# Minibinder substitutions against an RNase H type-1 domain protein

The target was an RNase H type-1 domain-containing protein from Brassiceae.

Target sequence: MIVGSSYSITICRKPFALLAMARRDSPPNFAQDSCTIEFDGASRGNPGRAGAGAVLRAPDNTVLFRSREGLGSATNNVAEYRALNLGLETALNNGFRNVRVQGDSQLVCKQQVQGEWRTHHPKMAELCGQAQGLMSQFDSCDIQHVPREFNSEADAQASRATNLAQGESQYDNAGRGYGRRGY

Starting binder: NEKEKKEEIEFFKGMYKGLEKSLNLFKELLKQFPPGSEESKEILKLYNKVLKNAQKALEKIEELKKQ

Predicted complex (target, then binder):
């Protein structure tokens, strides 16, 4: 385990993720509990070497957090769905209660907004259920499709993540005063 | 048709399986806090929100099976 920074190669953040709920008992501060999540998946082939990326921004568009995860071999759609869930997990882990989710994935946005997409891919249905489980944990969660040019930083995280081992995740805390102290 | 119905059933089974992962995480987290604590109350509130969605998926599966 790497110590001394806000990122880790392991999944040692599982208890830390759920500790975000306990942080709700801390004295209030003036940081906002709202953010925008940008997500994107990348793969080198379909299927191919894949990665998930997410970026969290404050309401003034300041980048607060960057997350990325290596997926091994996956399709584009699996990578994009995992990236949605990565962004939602990152927001929950950092105490955000109100999120706006943005991505350029027609499939993900359609399924989460309309609930009408059918698939015979069990992995996709499972990721969709995980997304709904995560989304229900926010006070508000809204999903919005955006054109690709407005999703470039999440795309960069996903592209970098294709070089990570399957299950390897990385996380940067770039922001301050928006709800979380560094640990 | 029967093919579309089978596909829709498999979709909701997958969705339930994904929701179940969240439910299991909340069950494990509850073990780490005293019953009646503020942490336990908050975790139970979130558990019940996710449980409601999981029950909707199961109900949809049963609805589809009745034809």
């Amino acid at each position: 385990m790497i110590v001394g920074s806000s990122y880790s190669i392991t999944i040692c953040r599982k208890p830390f993720a759920l500790l975000a709920m306990a942080r709700r008992d801390s004295p209030p501060n003036f940081a906002q509990d709202s953010c925008t999540i940008e997500f994107d998946g990348a793969s080198r082939g379909n299927p191919g070497r894949a990665g998930a990326g997410a970026v969290l921004r404050a309401p003034d568009n300041t980048v607060l957090f960057r997350s990325r995860e290596g997926l091994g071999s996956a399709t584009n759609n699996v990578a994009e769905y995992r990236a949605l869930n990565l962004g939602l997990e990152t927001a929950l882990n950092n105490g955000f209660r109100n999120v706006r989710v943005q991505g350029d994935s027609q499939l993900v946005c359609k399924q989460q907004v309309q609930g009408e997409w059918r698939t015979h891919h069990p992995k996709m249905a499972e990721l969709c259920g995980q997304a709904q489980g995560l989304m229900s944990q926010f006070d508000s969660c809204d999903i919005q499709h955006v054109p690709r040019e407005f999703n470039s930083e999440a795309d960069a995280q996903a592209s970098r993540a294709t070089n990570l081992a399957q299950g390897e995740s990385q996380y940067d805390n770039a922001g301050r005063g928006y709800g979380r102290r560094g640990y | 048709n029967e093919k579309e119905k089978k596909e829709e059933i498999e979709f909701f089974k997958g969705m339930y399986k994904g929701l179940e992962k969240s439910l299991n995480l909340f069950k494990e987290l509850l073990k780490q806090f005293p019953p009646g604590s503020e942490e336990s109350k908050e975790i139970l509130k979130l558990y019940n929100k996710v449980l409601k969605n999981a029950q909707k998926a199961l109900e949809k599966i049963e609805e589809l099976k009745k034809q």

All structures and outcomes here are predictions, and none was checked by experiment.

1. F11W improved the modelled interface. In the binder's first helix, F11 had rested against target T119 and A125. Tryptophan kept both and reached target W117 and M124, while binder M15 gained a contact with target C128. The larger ring probably covered this patch more fully. The mutant replaced the starting design as the reference.

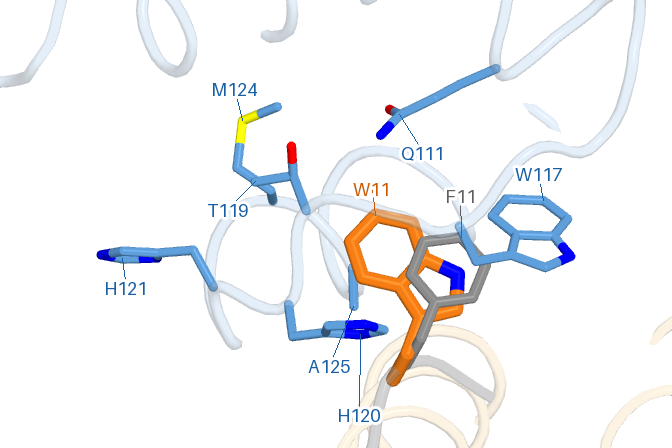
F11W near target W117, M124 and A125, with the old side chain gray, the new one orange and target residues blue. Each close-up shows one of several predicted models, with close polar atoms joined by dashes; some don't hold up in repeat predictions, and the text doesn't count them.

2. S22M came out far behind in the prediction. S22, in the first helix, had sat against target G133, and the mutant could not be placed reliably on the target. Glycine lets a neighbouring helix approach closely, which likely left no room for methionine.

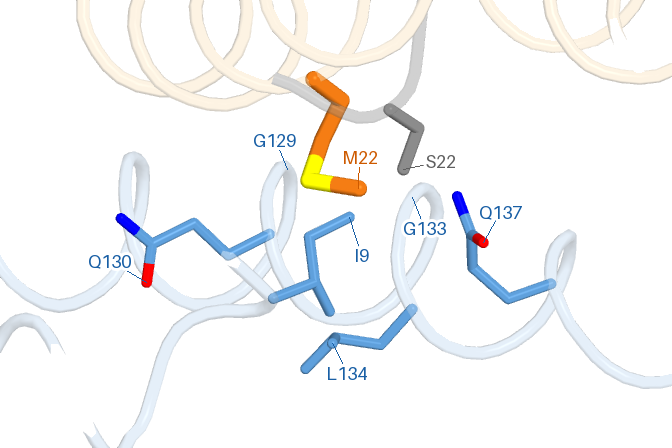
S22M beside target G133, L134 and Q137.

3. With F26L and E42R, the modelled interface improved greatly. In the first helix, F26 had lain against target Q137, which leucine only grazed. In the second, E42 had hardly reached target M21, whereas arginine formed a salt bridge with target D25. Relief of crowding and the new charge pair may both have helped. Both substitutions entered the reference.

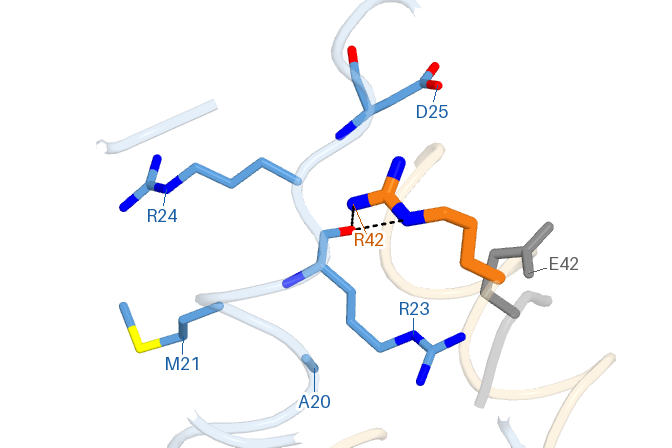
E42R with target M21, R23, R24 and D25.

4. E38P with E59A left the prediction essentially unchanged. Neither second-helix position held a lasting contact with the target before or after, which probably explains the indifference. Neither substitution was kept.

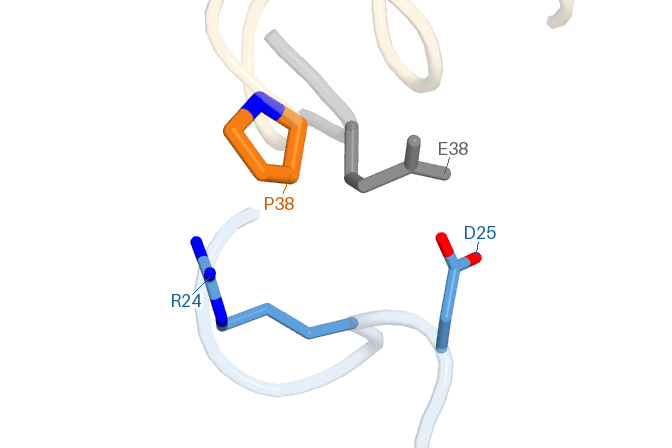
E38P with target R24 and D25.

5. N1S and L26F together made the modelled interface deteriorate sharply. Residue 1, at the binder's tip, engaged the target in neither form. The restored F26 touched target L18 and Q137, making more contact than leucine had. A poor fit of the rigid ring seemed the likelier cause, although this pair did not isolate it.

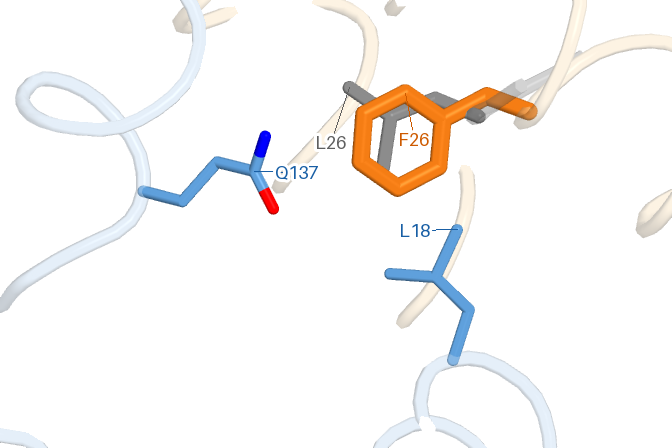
L26F with target L18 and Q137.

6. The mutant carrying L25E and N53L came out ahead in the prediction. In the second helix, N53 had only brushed target Q132 and S136, while leucine settled against Q132. Position 25, in the first helix, had no persistent partner either way. Leucine may have suited the glutamine's methylene groups, and glutamate a solvent-facing site, but their effects were not separated. This became the reference.

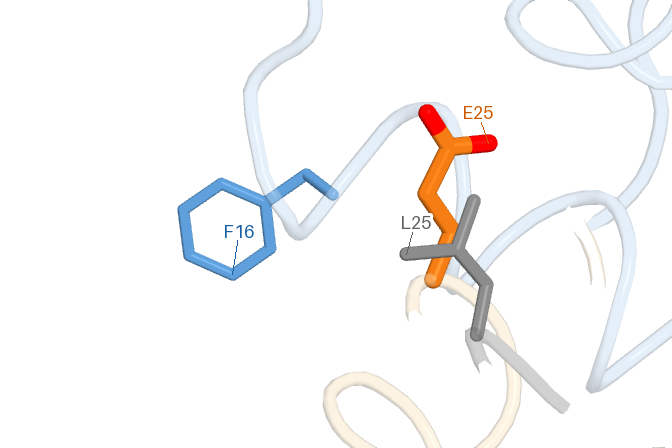
L25E with target F16.

7. S22M, tried on the new reference, fell far behind in the prediction. Serine had lightly touched target G133, L134 and Q137, and methionine again left no dependable binding arrangement. Those light contacts apparently did not mean there was spare room.

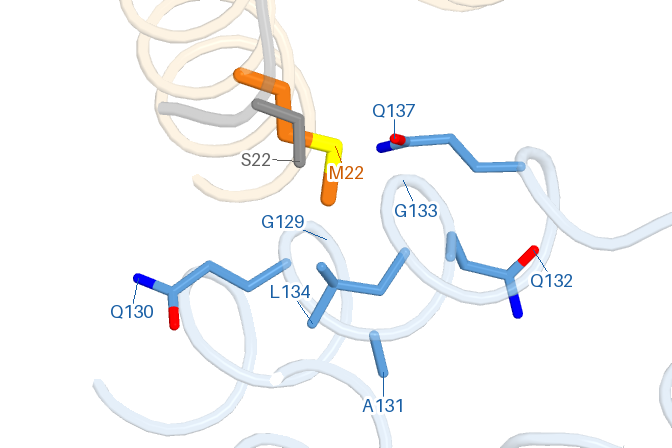
S22M laid onto the reference's pose, near target G133, L134 and Q137.

8. The modelled interface deteriorated with M15L and L46S. In the first helix, leucine kept methionine's contacts with target C128 and G129 but lost A125. In the second, serine still met target Q137. The binder shifted: its F33 left target L19, its I43 left target A22, and its R42 lost a hydrogen bond to that alanine's backbone and approached the like-charged target R97. Either shorter side chain could have unsettled the fit, and both were dropped.

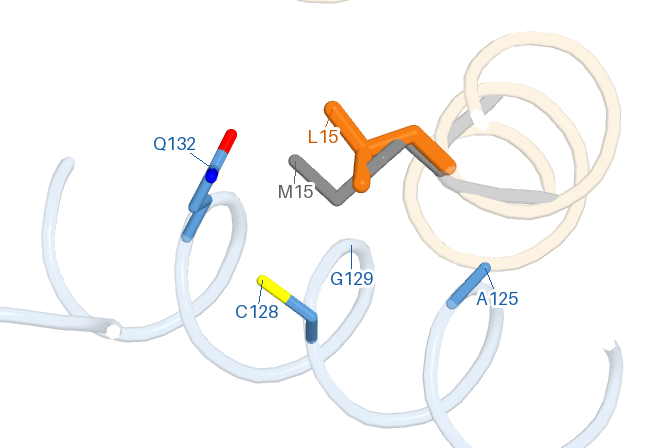
M15L beside target A125, C128 and G129.

9. Combining M15L with S22M put the mutant far behind in the prediction. M15 had lain across target A125, C128 and G129, with S22 near target G133, but no trustworthy complex emerged for the mutant. S22M alone had done the same, so little could be inferred about leucine.

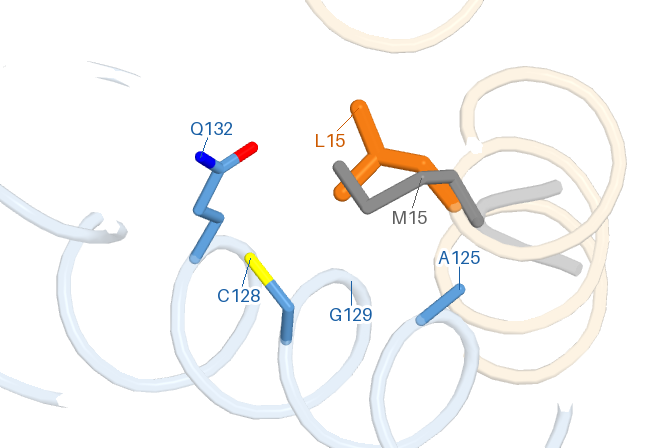
M15L with target A125, C128, G129 and Q132.

10. V50Y caused a large deterioration of the modelled interface. Valine, in the second helix, had nestled against target G133 and Q137, and with tyrosine the binder's placement became uncertain. Like position 22, this site faced the glycine and probably could not hold a bulky side chain.

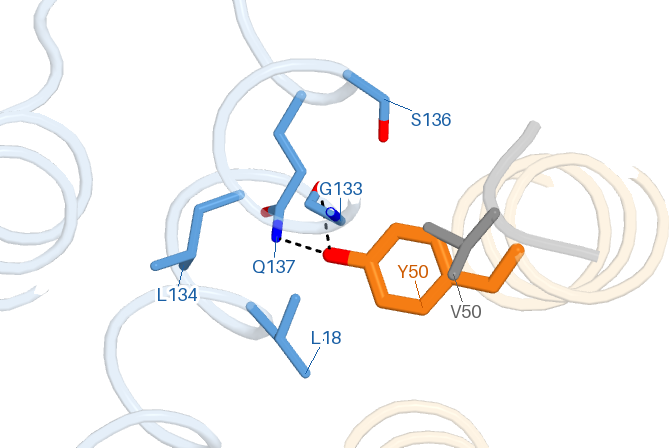
V50Y near target G133, S136 and Q137.

11. E8A plus M15L came out far behind in the prediction. The mutant had no reliable docked arrangement, although E8, in the first helix, had made no stable target contact. Losing methionine's reach to target A125 may have mattered, but the M15L and L46S mutant had still docked, so the contacts did not explain the size of the drop.

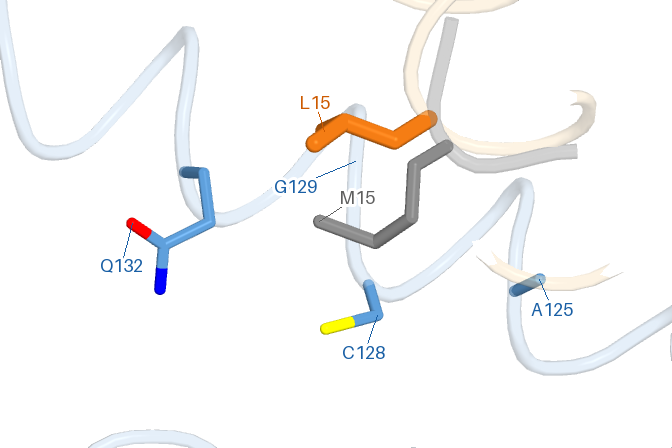
M15L laid onto the reference's pose, near target A125, C128 and G129.

12. M15F and K21S finished about level with the reference in the prediction. Phenylalanine kept target C128 and G129 and exchanged A125 for W117 and Q132. Serine, also in the first helix, only skimmed target Q130, where lysine had rested. Binder W11 traded target M124 for R118, and binder S22 gained a hydrogen bond to target Q137. Binder R42 lost its bond to target A22 and neared target R97. Gains and losses may have cancelled, and the reference stayed.

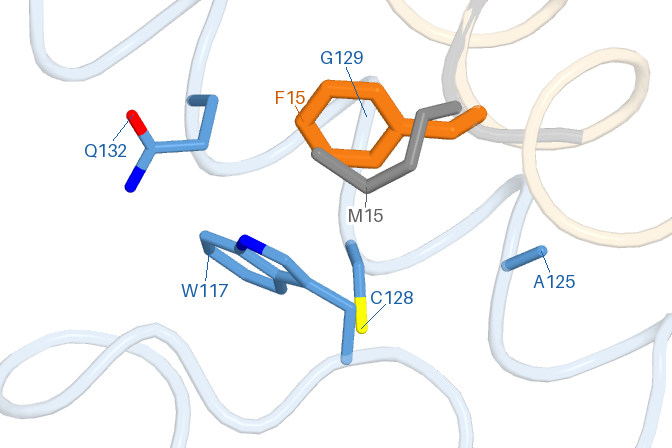
M15F among target W117, C128, G129 and Q132.

13. With the reversions W11F and R42E, the modelled interface deteriorated severely. W11 had contacted target W117, H120, H121, M124, A125 and C128. R42 had hydrogen-bonded to the backbone of target A22 and lain along R23 and R24. No credible complex remained. The smaller ring presumably covered less surface, and glutamate could not donate that bond, but their shares of the loss were unknown.

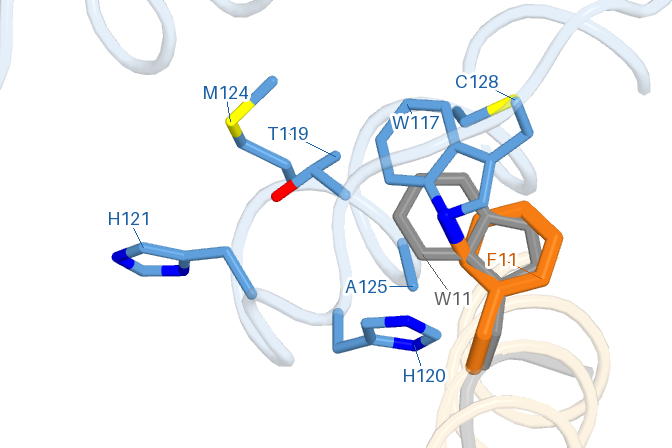
W11F among target W117, H120, H121, M124 and A125.

14. L26F alone came out far behind in the prediction. Leucine had sat against target Q137, which the ring scarcely reached as the binder moved. Binder W11 exchanged target W117 for Q111, binder L19 left target Q132, and binder F33 left target L19, while binder I43 picked up target M21. This isolated the cost of phenylalanine here, and suggested that its bulk disturbed the seating of the whole binder.

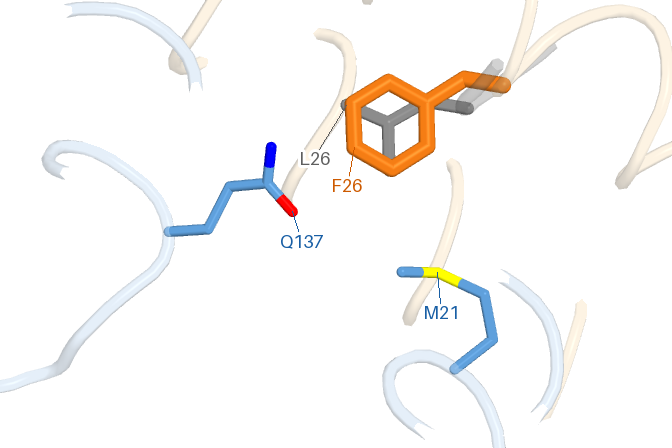
L26F with target M21 and Q137.

15. Under E8R and K21H, the modelled interface deteriorated. Position 8 still had no regular partner. Lysine at 21 had leaned on target Q130, whereas histidine made only a glancing contact with target K14. That loss may have contributed, though the K21S mutant had weakened the same contact without falling behind, and the charge reversal at 8 could not be excluded. Neither substitution was kept.

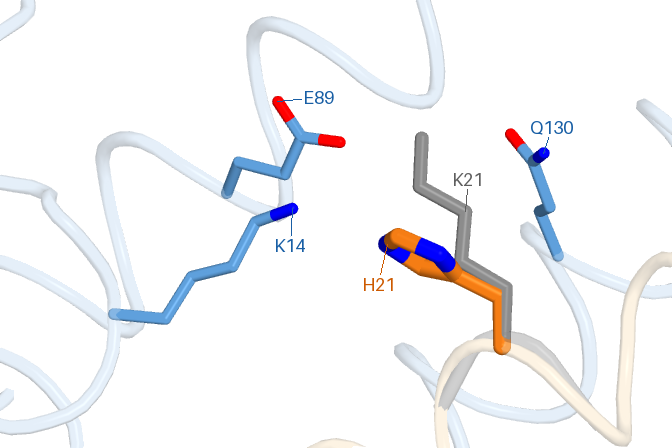
K21H with target K14, E89 and Q130.

The best design was mutant 6, carrying F11W, L25E, F26L, E42R and N53L. It came out far ahead of the start in the prediction, with a confidently modelled interface.

Final binder: NEKEKKEEIEWFKGMYKGLEKSLNELKELLKQFPPGSEESKRILKLYNKVLKLAQKALEKIEELKKQ

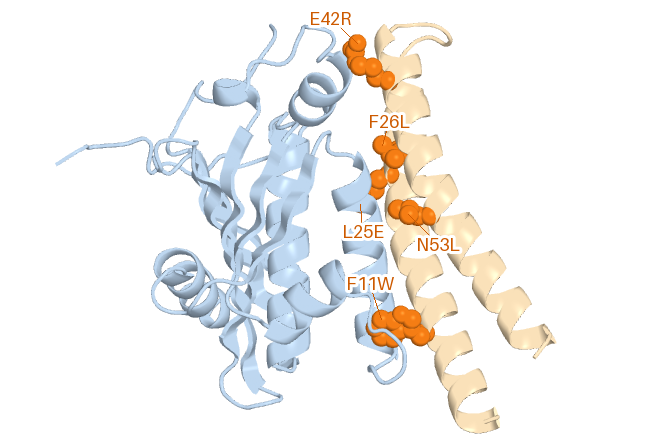
The final complex, with the target pale blue, the binder pale orange and side chains that differ from the start as orange spheres.

The predictions favored a large aromatic at binder position 11, where tryptophan covered the target patch around W117, M124 and A125. Beside it, methionine suited position 15, and phenylalanine was tolerated in one pairing. Medium aliphatic side chains lined the target helix from G129 to Q137, at binder L19, L26, L46, V50 and L53. Binder K17, K21 and K49 met target E126, Q130 and S136, respectively. On the target stretch from L18 to R24, binder L29, F33 and I43 supplied nonpolar contacts, E39 a salt bridge to target R23, and R42 a backbone hydrogen bond. R42 and L53 were never tested alone.

The predictions disfavored extra bulk facing target G133 and Q137, preferring serine to methionine at binder position 22, leucine to phenylalanine at 26, and valine to tyrosine at 50. Every mutant with M15L also fell behind, although each carried a second substitution.